Design review of a nanobody against a PaaI family thioesterase

The starting design was a 122-residue nanobody set against a PaaI family thioesterase from Alphaproteobacteria. Its structures and the effects of every mutation were inferred by computation, not measured. Numbering is sequential along each chain and follows no antibody scheme.

Target sequence: MDLVTIAQAQPYARLLDVNIVEASAERVIGELLIRDELCTSNGTMHGGVMMGFCDILGATGAWLALPEGANGTTTIESNTSMMRGPKAGTLVTGISTPVKIGRKLSVWQTEVTDPDGKKVCLVRQTQLVL

Starting design: QVQLVETGGGLVQPGGSLRLSCTASGFNFSSLAMYWVRQAPGKGLEWLSGITSNGRSTSYARSVKGRFTISRDNAKNTLYLQMNSLQPDDTAVYFCVKQVFDPSTNSILAYWGQGTQVTVSS

The nanobody used its framework as well as its CDR loops. Framework residues Leu45, Trp47 and Arg62 formed backbone hydrogen bonds with target Ala25, Ala23 and Val21, respectively, along a strand and its adjoining loop. CDR1 and CDR2 met the target's N-terminal segment, while CDR3 gathered around target Trp63, on a helix, and reached the strand carrying target Thr73 and Thr74. This design was the initial reference, meaning the best design so far, on which each step was built and judged.

The first step was Ser107Trp/Leu109Phe in CDR3. Ser107 had rested on target Thr74, while Leu109 only grazed target Trp63, Asn71 and Gly72. In silico, the variant's affinity declined relative to the reference, and it was dropped. No reliable pose emerged, so its contacts were unknown, but the aromatic rings may have been too bulky beside the target strand.

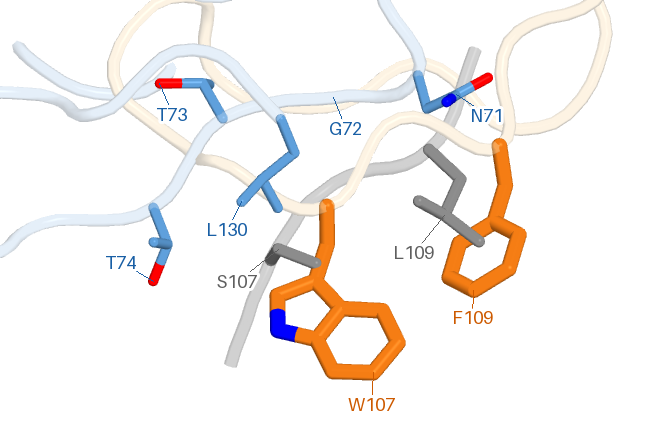
Ser107Trp/Leu109Phe, with old side chains in gray, new ones in orange, and target Asn71, Gly72, Thr73 and Thr74 in blue. Dashes in these pictures mark polar contacts in a single prediction; the text goes by what most predictions agree on, which may be fewer bonds.

Thr105Ala/Ile108Lys also changed CDR3. Thr105 had brushed target Thr74 and Leu130, and Ile108 lay against target Gln10 and Trp63, its backbone bonded to that of target Thr73. According to the prediction, this variant bound worse than the reference. It could not be placed with confidence. A charge at the nonpolar contact of position 108 was a plausible cause, though neither mutation was tested alone.

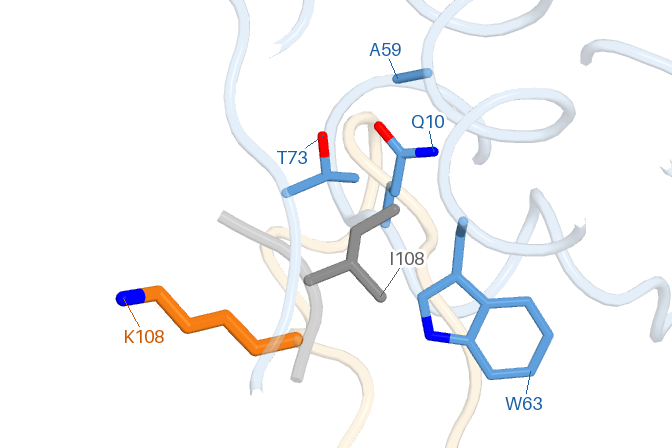
Ile108Lys beside target Gln10, Trp63 and Thr73.

Ser57Gln/Ser59Met moved to CDR2. Ser57 had scarcely reached target Val4, whereas Ser59 sat against that valine and hydrogen-bonded to its backbone. As a result of the pair, predicted affinity decreased. The binding geometry became uncertain, perhaps because methionine has no hydroxyl to keep that bond.

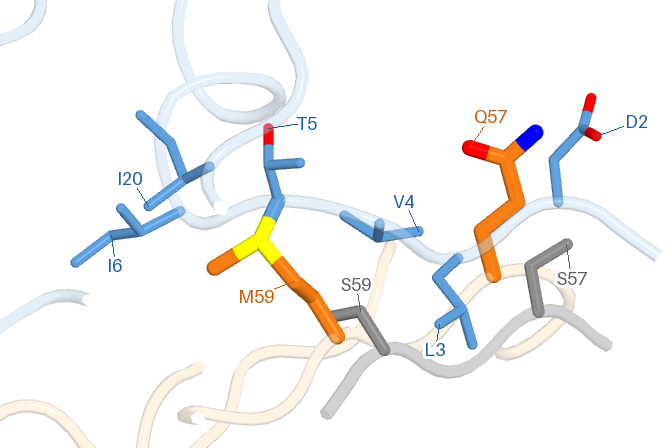
Ser57Gln/Ser59Met near target Asp2 through Ile6.

Ser59Tyr/Thr105Gly replaced the same serine on target Val4, along with the threonine that skimmed target Thr74 and Leu130. Computed affinity fell below that of the reference, and no dependable pose was found. Tyrosine has a hydroxyl, but probably held it too far out to stand in for serine's.

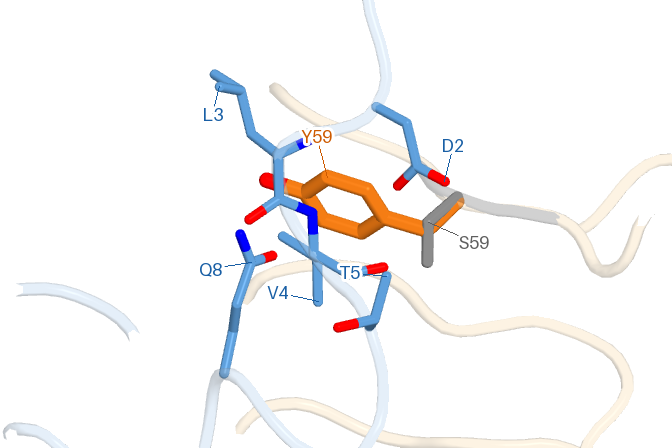
Ser59Tyr with target Val4, Thr5 and Gln8.

Next came Ser57Phe/Asn106Arg. Ser57 had only a glancing contact with target Val4, and Asn106 used its backbone to hydrogen-bond with target Thr74. The variant was predicted to bind less well than the reference, and its placement was unresolved. Both side chains grew, but the original contacts offered no clear explanation.

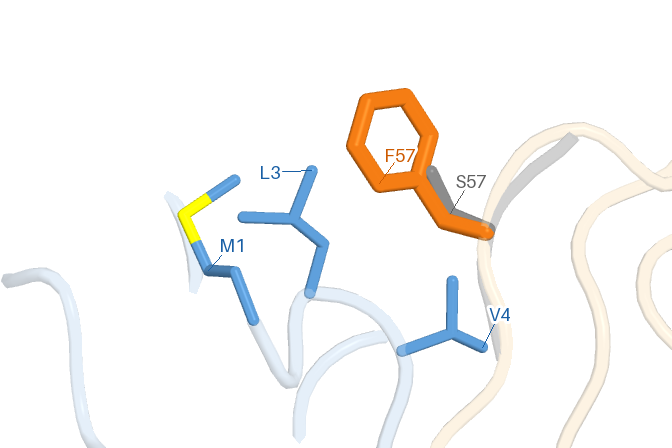
Ser57Phe near target Met1, Leu3 and Val4.

Ser57Val/Thr58Lys altered neighbouring CDR2 residues on the fringe of target Val4. With these mutations, modelled affinity decreased. The variant had no trustworthy pose, and such light starting contacts did not account for the loss.

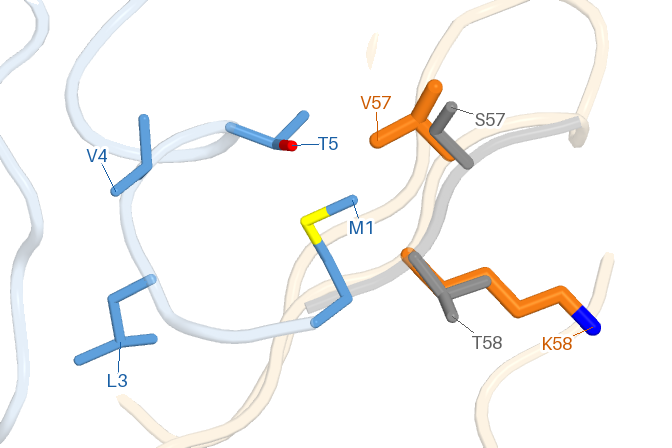
Ser57Val/Thr58Lys alongside target Leu3, Val4 and Thr5.

Ser59Gly/Ser107Asn changed the serines lying against target Val4 and Thr74, respectively. In silico, affinity declined relative to the reference. New contacts could not be assigned. Glycine removes the hydroxyl and loosens the backbone, either of which might have hurt, although Asn107 could have contributed too.

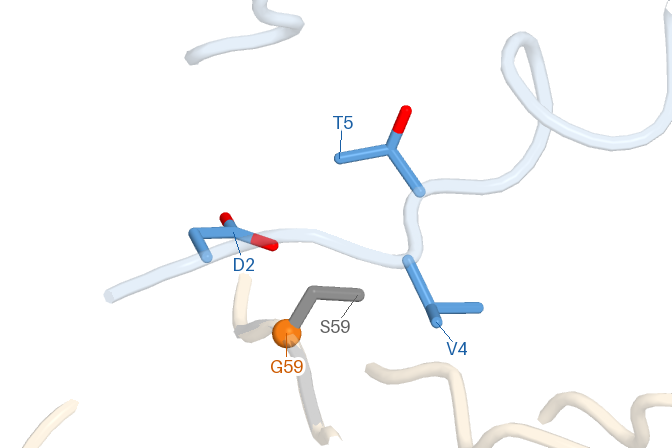
Ser59Gly beside target Asp2, Val4 and Thr5.

Thr52Tyr/Ile108Val spanned CDR2 and CDR3. Thr52 had leaned on target Val4, and Ile108 on target Gln10 and Trp63. According to the prediction, the variant bound worse than the reference. It found no convincing position. Tyrosine may have crowded target Val4, or the shorter side chain at 108 may have left target Trp63 less well covered.

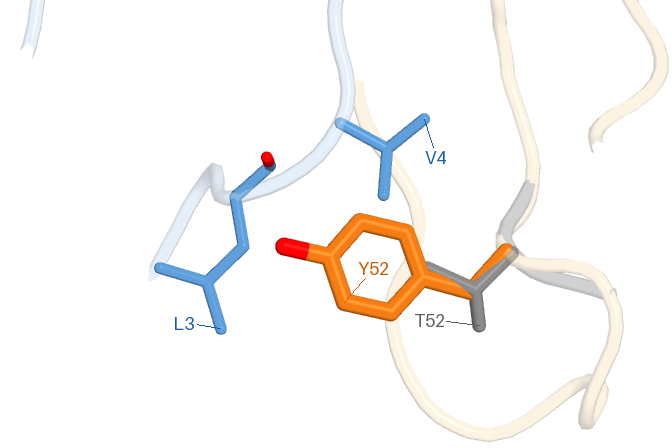
Thr52Tyr next to target Leu3 and Val4.

Gln99Leu/Ala110Arg changed both sides of CDR3. Gln99 had contacted target Ile6, Ala9 and Trp63, and Ala110 lay against the same tryptophan. As a result of these mutations, predicted affinity decreased, leaving the starting design as the reference. The pose was uncertain. A long, charged arginine may have fitted poorly where alanine had been, but this step could not separate the two effects.

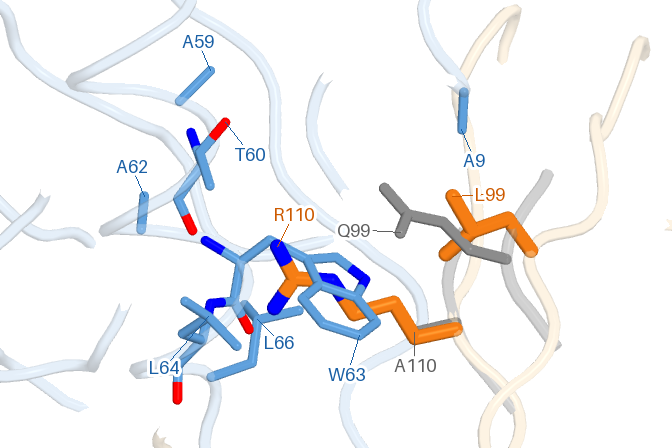
Gln99Leu/Ala110Arg among target Ala9, Trp63, Leu64 and Leu66.

Tyr35His was a single mutation in CDR1, where the tyrosine had rested against target Ile6. In silico, the variant's affinity improved over the reference. His35 kept that contact and added target Thr5, while the backbone of binder Ser53 gained a hydrogen bond to target Asp2. The smaller ring probably let the target's N-terminal segment settle closer to the loops. This variant became the reference.

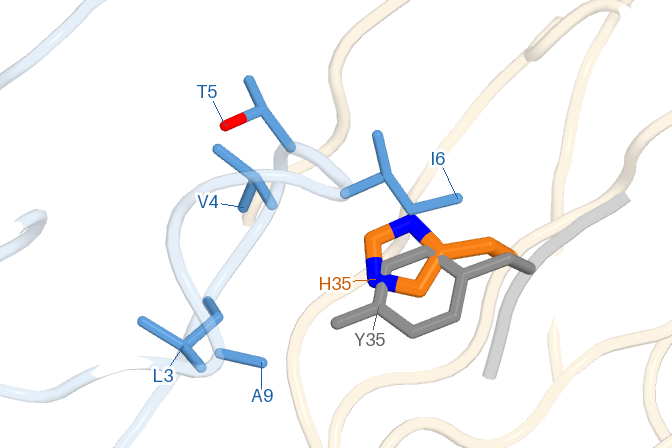
Tyr35His with target Val4, Thr5 and Ile6.

Ile108Leu/Ala110Pro followed. Ile108 had packed against target Gln10 and Trp63, and Ala110, also on that tryptophan, now shared a backbone hydrogen bond with target Asn71. According to the prediction, the variant bound far worse than the reference. No credible pose remained. Proline lacks an amide hydrogen and restricts the backbone, so it may have disrupted the pairing with the target strand, though leucine's different branching could also have mattered.

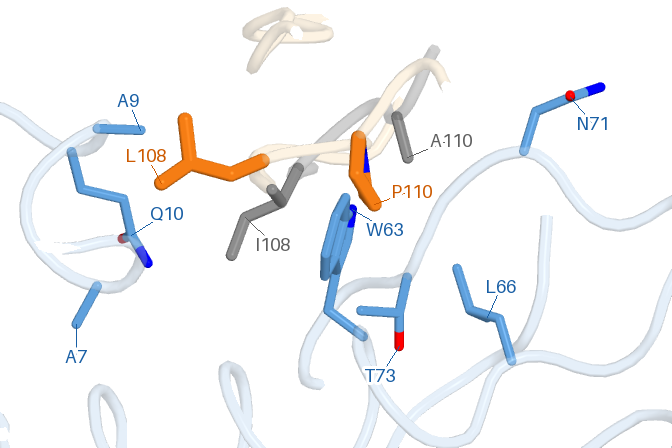
Ile108Leu/Ala110Pro near target Gln10, Trp63, Asn71 and Thr73.

Phe101Tyr/Ala110Pro changed the same alanine, beside target Trp63 and Asn71, and a phenylalanine resting on target Gln10. With this pair, predicted affinity decreased sharply, and the interface could not be resolved. The shared proline was the natural suspect in this step and the previous one, but it was never tested alone.

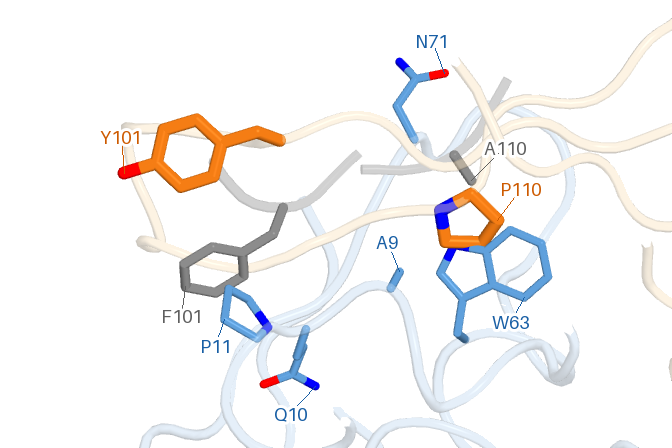
Phe101Tyr/Ala110Pro with target Gln10, Pro11, Trp63 and Asn71.

Ala33Asp/Gln99Leu combined CDR1 and CDR3 mutations. In the reference, Ala33 touched target Leu3, while Gln99 lay against target Ala9 and Trp63 and hydrogen-bonded to the backbone of target Ile6. In silico, affinity improved greatly, and both mutations joined His35 in the new reference.

Asp33 now rested on target Val4, and Leu99 kept the contacts with target Ala9 and Trp63 without the hydrogen bond. Nearby, His35 traded target Ile6 for target Val4, and Ser59 added target Thr5. Target Asp2 left binder Thr52 and Ser53 for binder Ser57. Leucine plausibly suited the nonpolar surface between the target helices, while aspartate, which formed no salt bridge, may have helped reseat the N-terminal segment. Neither could take sole credit. The earlier loss with Leu99 might have reflected its partner Arg110 or the absence of Asp33 and His35.

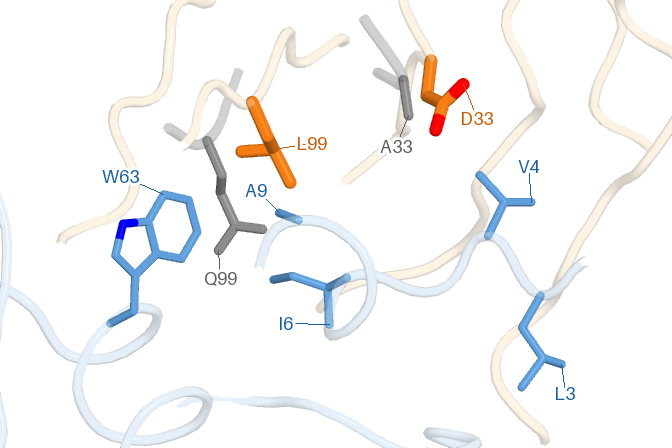
Ala33Asp/Gln99Leu among target Leu3, Val4, Ile6, Ala9 and Trp63.

Asp33Ala/Leu99Asn revisited those positions, with Asp33 on target Val4 and Leu99 on target Ala9 and Trp63. The variant was predicted to bind far worse than the reference and was discarded. It had no reliable pose. A short, polar asparagine probably matched that nonpolar patch badly, but the simultaneous loss of Asp33 left the cause ambiguous.

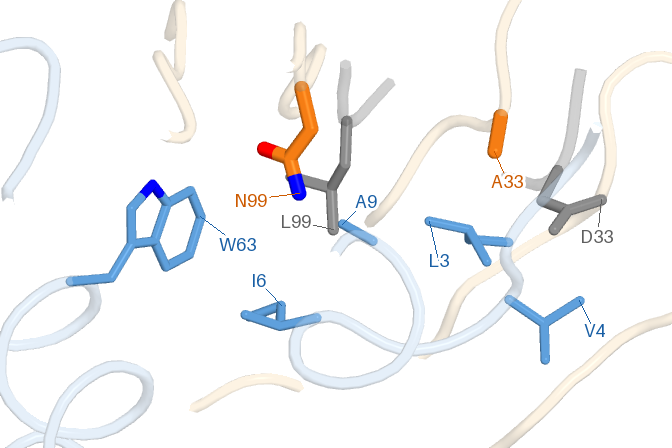
Asp33Ala/Leu99Asn beside target Val4, Ala9 and Trp63.

Ser59Ile changed only the serine that lay against target Val4 and Thr5 and bonded to the valine's backbone. As a result, computed affinity decreased steeply. The nonbody of the interface was left undefined, and here a single mutation was responsible. Together with the methionine, tyrosine and glycine variants, this suggested that the site needed a small side chain with a hydroxyl close to the backbone.

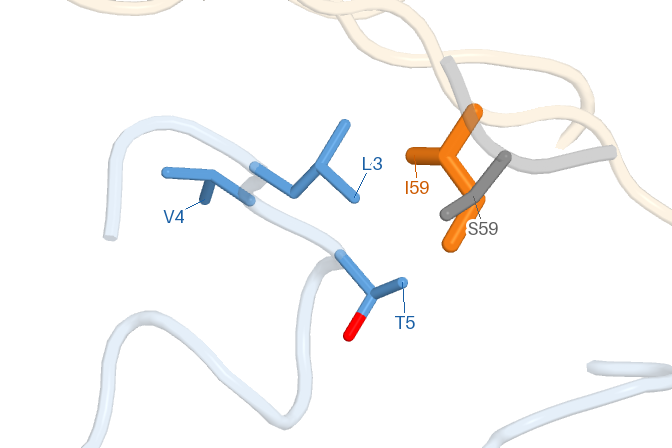
Ser59Ile next to target Leu3, Val4 and Thr5.

Asn28Ser altered a CDR1 residue with no consistent target contact. In silico, its affinity was on par with the reference, so Asn28 was kept. Serine made no lasting contact either, which probably explained the indifference.

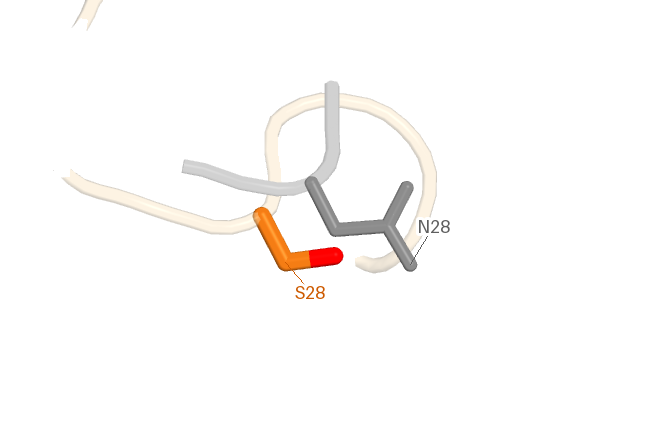
Asn28Ser, with no target residue near enough to be drawn.

Ile51Trp/Ala110Met replaced a CDR2 residue that grazed target Val4 and the alanine against target Trp63. According to the prediction, the variant bound far worse than the reference. Its pose was unresolved. Tryptophan may have distorted CDR2, or methionine may have overfilled the space beside target Trp63.

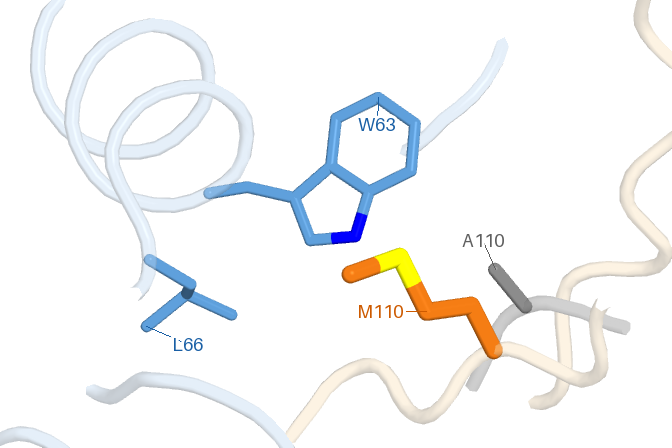
Ala110Met near target Trp63 and Leu66.

The best design overall was Ala33Asp/Tyr35His/Gln99Leu, which had a confidently modelled interface and was predicted to bind far better than the start.

Final design: QVQLVETGGGLVQPGGSLRLSCTASGFNFSSLDMHWVRQAPGKGLEWLSGITSNGRSTSYARSVKGRFTISRDNAKNTLYLQMNSLQPDDTAVYFCVKLVFDPSTNSILAYWGQGTQVTVSS

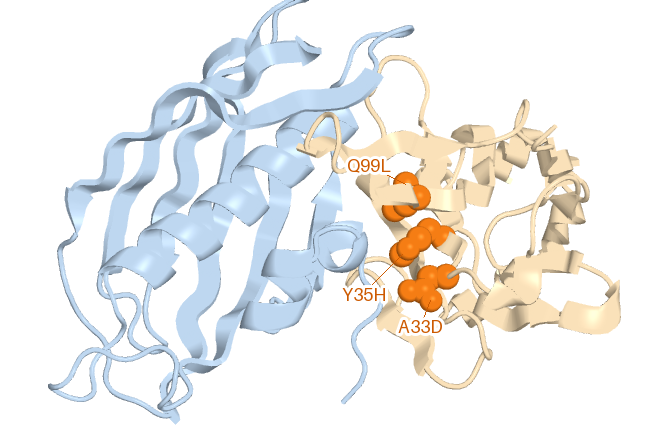
The final complex, with the target in pale blue, the binder in pale orange, and the Ala33Asp/Tyr35His/Gln99Leu side chains as orange spheres.

The predictions favored a binder that held both the target's N-terminal segment and the patch around target Trp63. Against target Val4, they favored compact polar side chains: Asp33, His35, Thr52 and Ser59. The evidence was cleanest for histidine over tyrosine at 35 and serine over isoleucine at 59, each tested alone. Around target Ala9 and Trp63, they favored nonpolar Leu99 and Ile108 with a small Ala110, flanked by binder Trp112, although the benefit of Leu99 appeared only together with Asp33. Framework Leu45, Trp47 and Arg62 kept their backbone bonds along target Val21 to Ala25, but were never varied.

The clearest thing to avoid was replacing binder Ser59. On the weaker evidence of paired mutations, the predictions also disfavored extra bulk in CDR2 or at 107, any of the tested replacements for Ile108, and proline or a long side chain at 110.